# Designing a Minibinder Against a Methionine-Rich Copper(I)-Binding Protein

The target was a copper(I)-binding protein from Alphaproteobacteria, possibly a single domain of it. The site posed a mixed chemical problem. The target's Met87, Met89, Met114 and Met116 made an oily, flexible surface, with His78 and His112 as polar points among them. Around them lay positive charges (Arg39, Lys73, Lys88, Arg90) and a tight region of small residues and proline (Gly48, Gly49, Pro46). A binder had to satisfy all three kinds of surface at once.

Structures and binding effects alike were computed, not measured, so whether any design really binds is unknown.

Target sequence: MIRLLRTALAAAILIVTPAFAHNGVIHLGPLNISGSFTRATLPNAPVGGGFLTIENTGTEADRLVSATSSAAKETQIHEMAMEGDVMKMRALADGLEIPAGETVTLAPGGFHLMFMGLNQAFVEGEKVTVTLTFEKAGTVDVELPVMTSAADAPAAGHAH

Starting binder, a 94-residue minibinder: EDEVEFVFPVTSIRYAIDDDDDDYTWRIEDAAIYEDDGDIIMAFLFERVTKDGKALYVSEAVEIDDPDIPANSDPEVRRDGDSFHVTFPKRPRQ

In the starting model, the binder's Asp30 hydrogen-bonded to the target's His78 and His112. Its Asp36 and Glu76 formed salt bridges with the target's Lys73 and Lys88, and its Ile28 lay against Met87 and Met89. Each design below was built on the best design so far and compared with it.

## 1. p.Arg14Pro and p.Glu29Ile

Together, these substitutions in a loop and in strand 2 came out ahead in the prediction, and the design was carried forward. Binder residue 14 had no steady contact with the target before or after. Glu29 had hydrogen-bonded to the backbone of the target's Gly109, whereas Ile29 rested against His112. Elsewhere, the binder's Glu47 gained a salt bridge with the target's Arg39. An oily side chain probably suited position 29 better than a charged one, but the two substitutions were not separated.

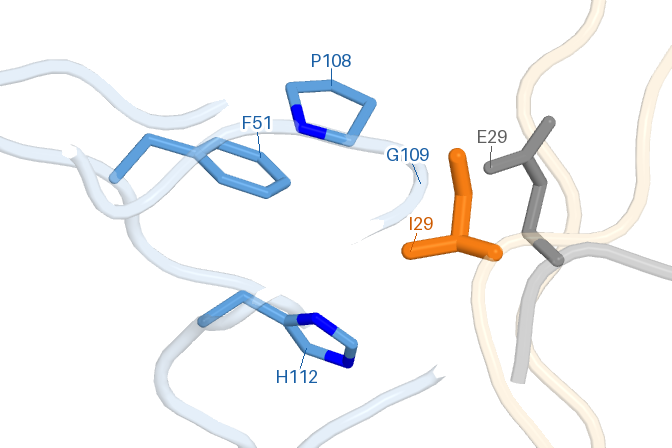
Close-up of p.Glu29Ile with the target's Phe51, Pro108, Gly109 and His112; the old side chain is gray, the new one orange and the target's residues blue. In every panel, a dashed line is a polar contact in that particular model; only those that persist from model to model count as bonds in the text.

## 2. p.Phe44Trp and p.Val77Leu

This pair, in strands 3 and 5, made no real difference in the prediction, so the best design so far stayed in place. Residue 44 kept only a marginal contact with the target's Val47, whether Phe or Trp. Residue 77 kept its backbone pairing with the target's Met87, while its side chain moved from Met89 to Met87. One oily residue had replaced another at each position, which may be why little changed.

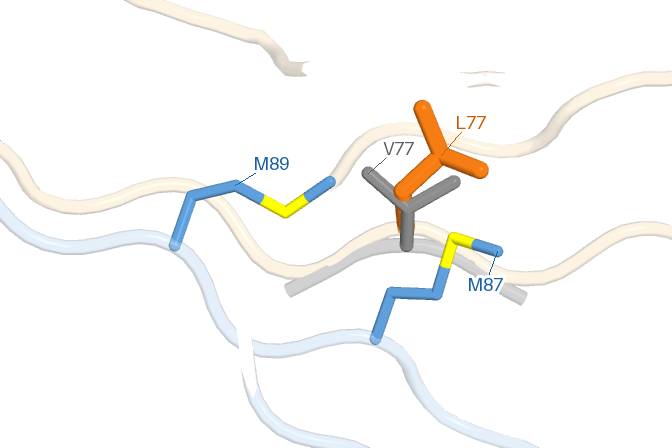
Close-up of p.Val77Leu with the target's Met87 and Met89.

## 3. p.Asp30Tyr and p.Phe44Leu

The pair was expected to hurt binding badly, and it was set aside. In strand 2, Asp30 had hydrogen-bonded to both His78 and His112 of the target. Tyr30 kept only the bond to His78, although it touched more of the surface, adding Met89 and Met116. In strand 3, Leu44 lost the slight contact with Val47. The small, charged Asp probably suited the histidines better than a bulky ring, yet the share due to p.Phe44Leu remained open.

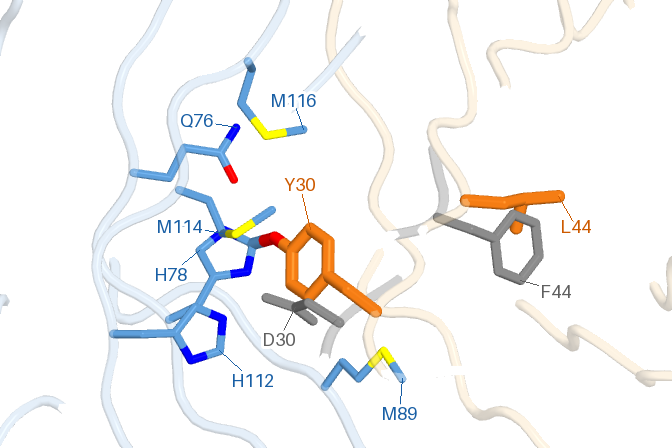
Close-up of p.Asp30Tyr and p.Phe44Leu with the target's Gln76, His78, Met89, His112, Met114 and Met116.

## 4. p.Ser59Arg and p.Glu60Val

These neighboring substitutions in strand 4 came out far behind in the prediction, and neither was kept. Ser59 had sat against the target's Pro46 and Val47 and hydrogen-bonded to the backbone of Val47. Glu60 had only grazed Pro46. The model could not place either new side chain reliably. A long, charged Arg was probably too large for a spot that had held a small Ser, but the pair was tested only together.

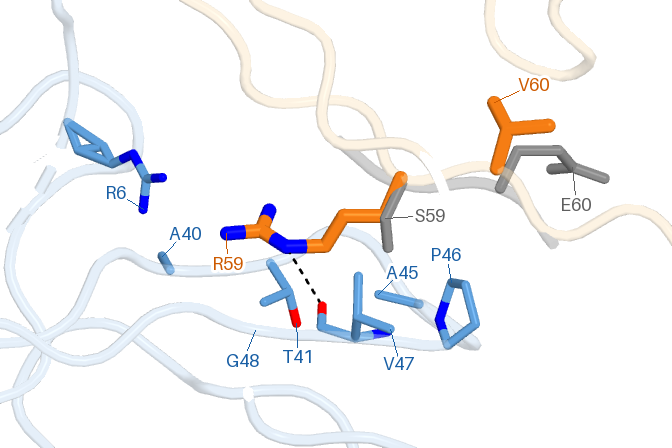
Close-up of p.Ser59Arg and p.Glu60Val with the target's Arg6, Ala40, Thr41, Ala45, Pro46, Val47 and Gly48.

## 5. p.Ala61Ser

This single substitution in strand 4 left predicted binding about level, so the best design so far did not change. Ala61 had rested against the target's Pro46, and Ser61 did the same. The two side chains are close in size, which fits the flat result. The added hydroxyl made no recorded hydrogen bond to the target.

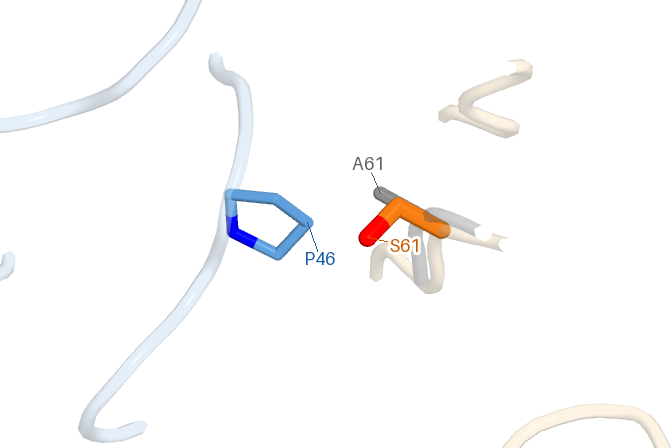
Close-up of p.Ala61Ser with the target's Pro46.

## 6. p.Tyr57Phe

Removing one hydroxyl in strand 4 was expected to help, and this design became the new best. Both rings touched the target's Arg39, Thr41, Gly48, Gly49 and Phe51. The backbone pairing with Ala40 survived, while the one with Leu42 was no longer seen. Before the change, the Tyr hydroxyl had no recorded hydrogen bond to the target. The likely reading is that this spot rewarded the aromatic ring and had little use for the polar group.

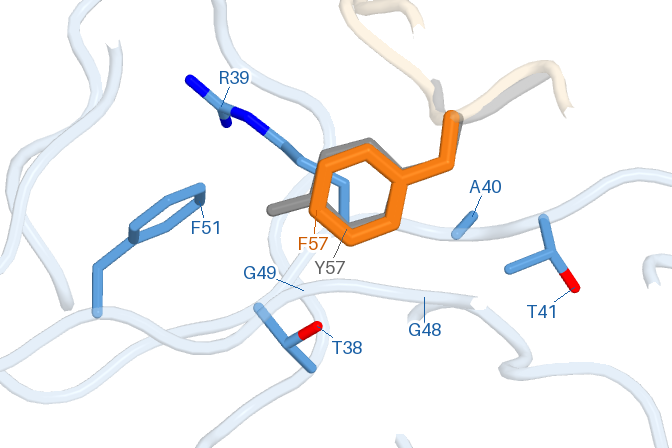
Close-up of p.Tyr57Phe with the target's Thr38, Arg39, Ala40, Thr41, Gly48, Gly49 and Phe51.

## 7. p.Ile29Met and p.Leu45Tyr

Changing these oily residues in strands 2 and 3 came out far behind in the prediction, and the design was dropped. Met29 still touched the target's Pro108 but lost His112. Tyr45 kept Val47 and Met114 but exchanged Gly48 for Gly49. The salt bridge between the binder's Glu47 and the target's Arg39 also disappeared. Tyr is larger and more polar than Leu, which may have disturbed this region, though the two substitutions cannot be told apart.

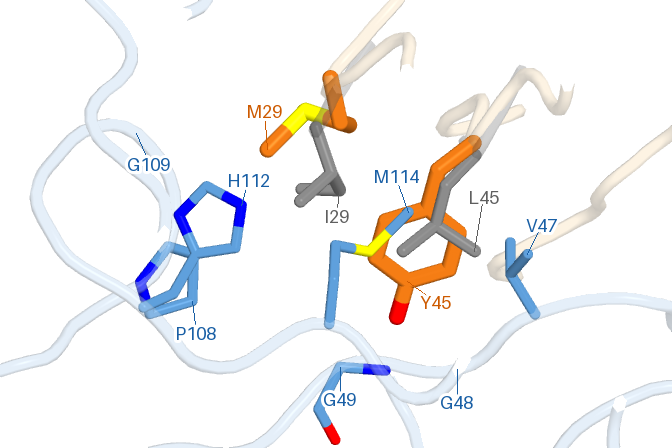
Close-up of p.Leu45Tyr and p.Ile29Met with the target's Val47, Gly48, Gly49, Pro108, Gly109, His112 and Met114.

## 8. p.Ala55Val

This strand 4 substitution was expected to hurt, so it was not carried forward. Ala55 had touched the target's Arg39 and paired through its backbone with Thr148. Val55 lay against Ala150 instead, and the backbone pairing was lost. Farther away, the binder's Ile29 lost its contacts with Pro108 and His112. The extra bulk of Val was probably unwelcome where the small Ala had fitted.

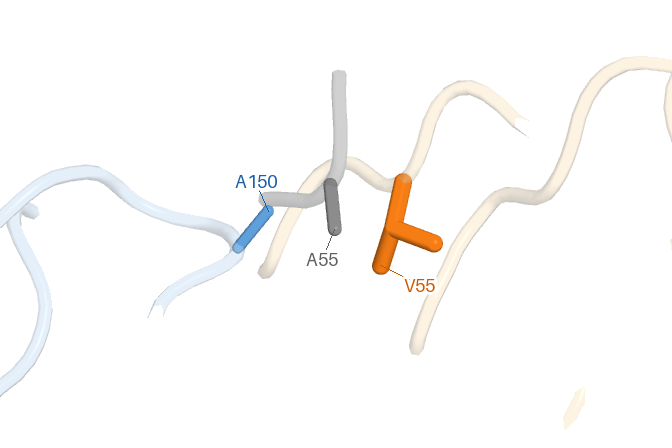
Close-up of p.Ala55Val with the target's Ala150, with the old binder laid onto the new pose.

## 9. p.Phe44Leu and p.Ala61Pro

This pair came out far behind in the prediction, and the best design so far stood. Leu44 lost the faint contact with the target's Val47. Pro61 still rested against Pro46, just as Ala61 had. The binder's Ile29 again lost Pro108 and His112, while its Tyr34 gained Gly117. The contacts at the two changed positions do not account for so large a drop, and neither substitution can be singled out.

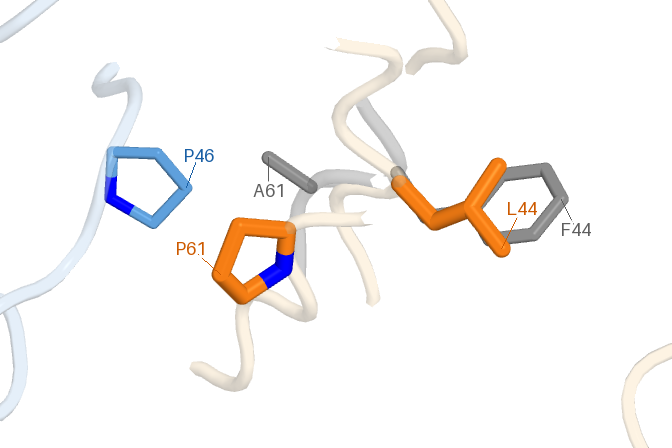
Close-up of p.Ala61Pro and p.Phe44Leu with the target's Pro46.

## 10. p.Ile33Leu and p.Ala61Ser

Together, these substitutions came out ahead in the prediction, and both were carried forward. In strand 2, Ile33 had no steady contact with the target, whereas Leu33 just reached Gln76 and Met116. Ser61 kept the contact with Pro46. Because p.Ala61Ser alone had made little difference in an earlier background, p.Ile33Leu is the likelier source of the gain. It was never tested alone, however, and its new contacts were slight.

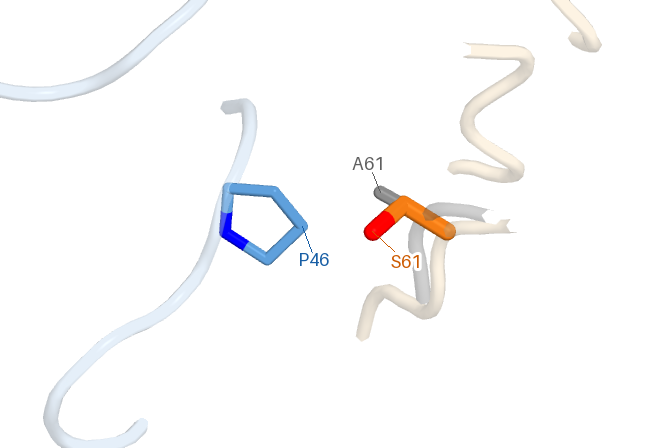
Close-up of p.Ala61Ser with the target's Pro46.

## 11. p.Thr25Asp and p.Glu60Ser

The prediction put this pair about level with the best design so far, which was retained. Residue 25, in strand 2, had no steady contact with the target as Thr or as Asp. In strand 4, Ser60 grazed Pro46 much as Glu60 had. The binder's Lys54 gained a salt bridge with the target's Glu124, with no clear predicted benefit. Substitutions at positions with so little contact plausibly had little to change.

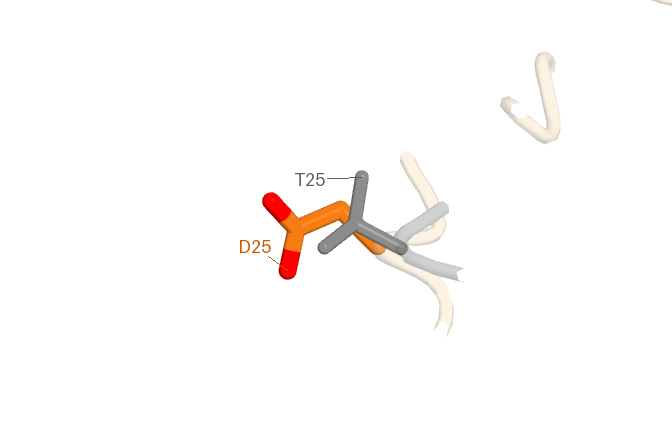
Close-up of p.Thr25Asp, with no target residue close enough to be drawn.

## 12. p.Ala55Val and p.Glu76Asp

This combination was expected to hurt, and it was not adopted. Val55 kept Ala150 but lost the target's Arg39 and the backbone pairing with Thr148. In strand 5, Asp76 kept the salt bridge with Lys88 and the contact with Val86, although its shorter side chain no longer lay along Lys88. Since p.Ala55Val alone had also been predicted to hurt, the extra bulk at position 55 may explain much of the result. The part played by p.Glu76Asp was unclear.

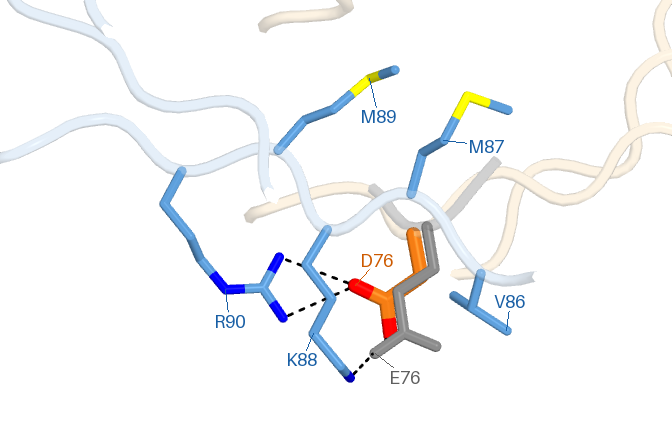
Close-up of p.Glu76Asp with the target's Val86, Met87, Lys88, Met89 and Arg90.

## 13. p.Glu47Asp and p.Phe88Tyr

The pair came out far behind in the prediction and went no further. In strand 3, Asp47 preserved the salt bridge with the target's Arg39. In strand 6, residue 88 had no steady contact with the target in either form. The visible losses lay elsewhere: the binder's Arg27 left Pro108, and its Ile29 left Pro108 and His112. The contacts at the changed positions do not explain the size of the drop.

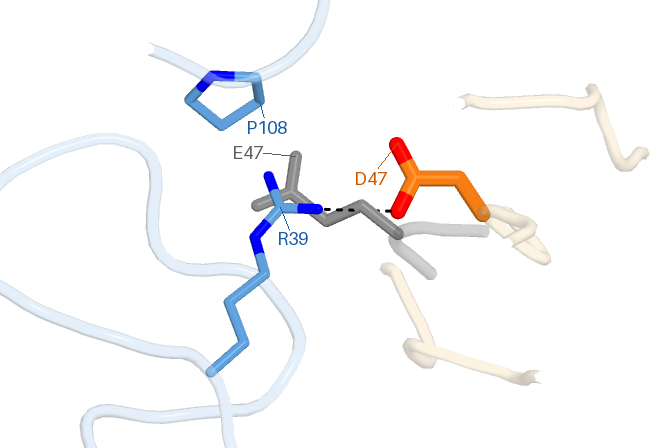
Close-up of p.Glu47Asp with the target's Arg39 and Pro108.

## 14. p.Val58Pro and p.Glu76Asp

These substitutions were expected to hurt severely, and the best design so far was kept. In strand 4, Val58 had touched the target's Leu42, and Pro58 touched Thr41 as well. Asp76 held Lys88 and added a salt bridge with Arg90. Even so, the whole binder shifted in the model, and Ala55 lost both Arg39 and its backbone pairing with Thr148. The added contacts did not offset the predicted harm, and this design could not show which substitution caused it.

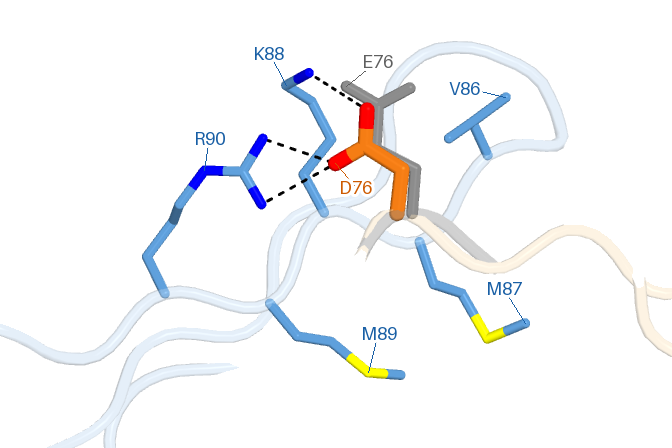
Close-up of p.Glu76Asp with the target's Val86, Met87, Lys88, Met89 and Arg90.

## 15. p.Val58Pro

On its own, this substitution also came out far behind in the prediction, so it was not kept. Pro58 again touched both Thr41 and Leu42 of the target, and the binder again shifted. Contacts from the binder's Tyr15 to Leu42 and from its Ile29 to His112 were lost. Proline is rigid, which probably suited this strand position poorly. This single change was enough for a large predicted loss without p.Glu76Asp.

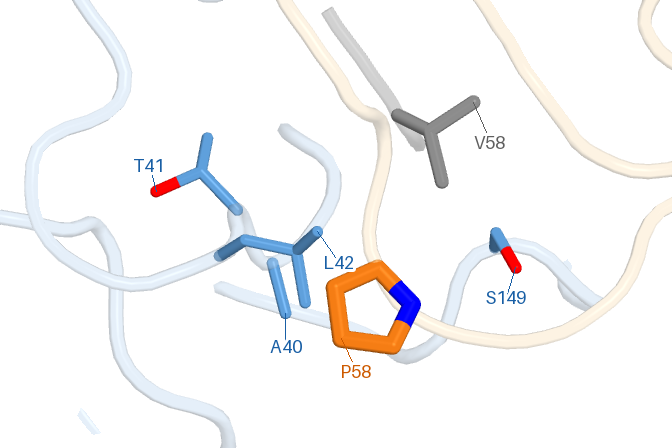
Close-up of p.Val58Pro with the target's Ala40, Thr41, Leu42 and Ser149, with the old binder laid onto the new pose.

## The best design overall

The design from section 10 remained the best. It combined p.Arg14Pro, p.Glu29Ile, p.Ile33Leu, p.Tyr57Phe and p.Ala61Ser, and its predicted gain over the starting binder was large.

Final binder: EDEVEFVFPVTSIPYAIDDDDDDYTWRIIDAALYEDDGDIIMAFLFERVTKDGKALFVSESVEIDDPDIPANSDPEVRRDGDSFHVTFPKRPRQ

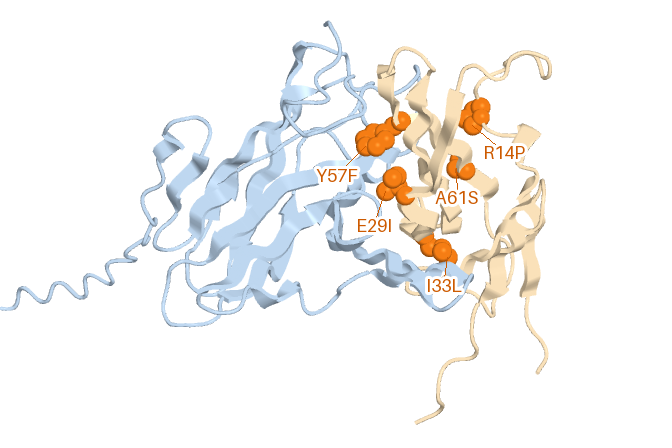
The whole final complex, with the target in pale blue, the binder in pale orange and the side chains that differ from the start as orange spheres.

## What this target wants from a binder

The predictions favored an oily centre framed by well-placed acids. Binder position 57 wanted an aromatic ring, with Phe preferred to Tyr. Position 29 appeared to favor Ile over Glu, and position 45 held Leu in the best design, though the substitutions tested at both came with others. Ile28 and Val77 covered the target's Met87 and Met89.

Acids belonged opposite the polar and positive groups: Asp30 at His78 and His112, Asp36 at Lys73, Glu47 at Arg39 and Glu76 at Lys88. Replacing Asp30 with Tyr is best avoided, with the caution that p.Phe44Leu accompanied it. Shortening Glu47 or Glu76 to Asp kept the salt bridges but brought no predicted gain in any combination tried.

Strand 4 called for restraint. Position 55 favored the small Ala over Val, and position 58 favored Val over Pro. Position 61 accepted Ala or Ser, while Pro there appeared only in a poorly ranked pair. Ser59 is best left small, although Arg was tested only beside p.Glu60Val. Above all, extra contacts were no guarantee of better predicted binding: Tyr30 and Pro58 both touched more of the target, in designs that ranked far lower.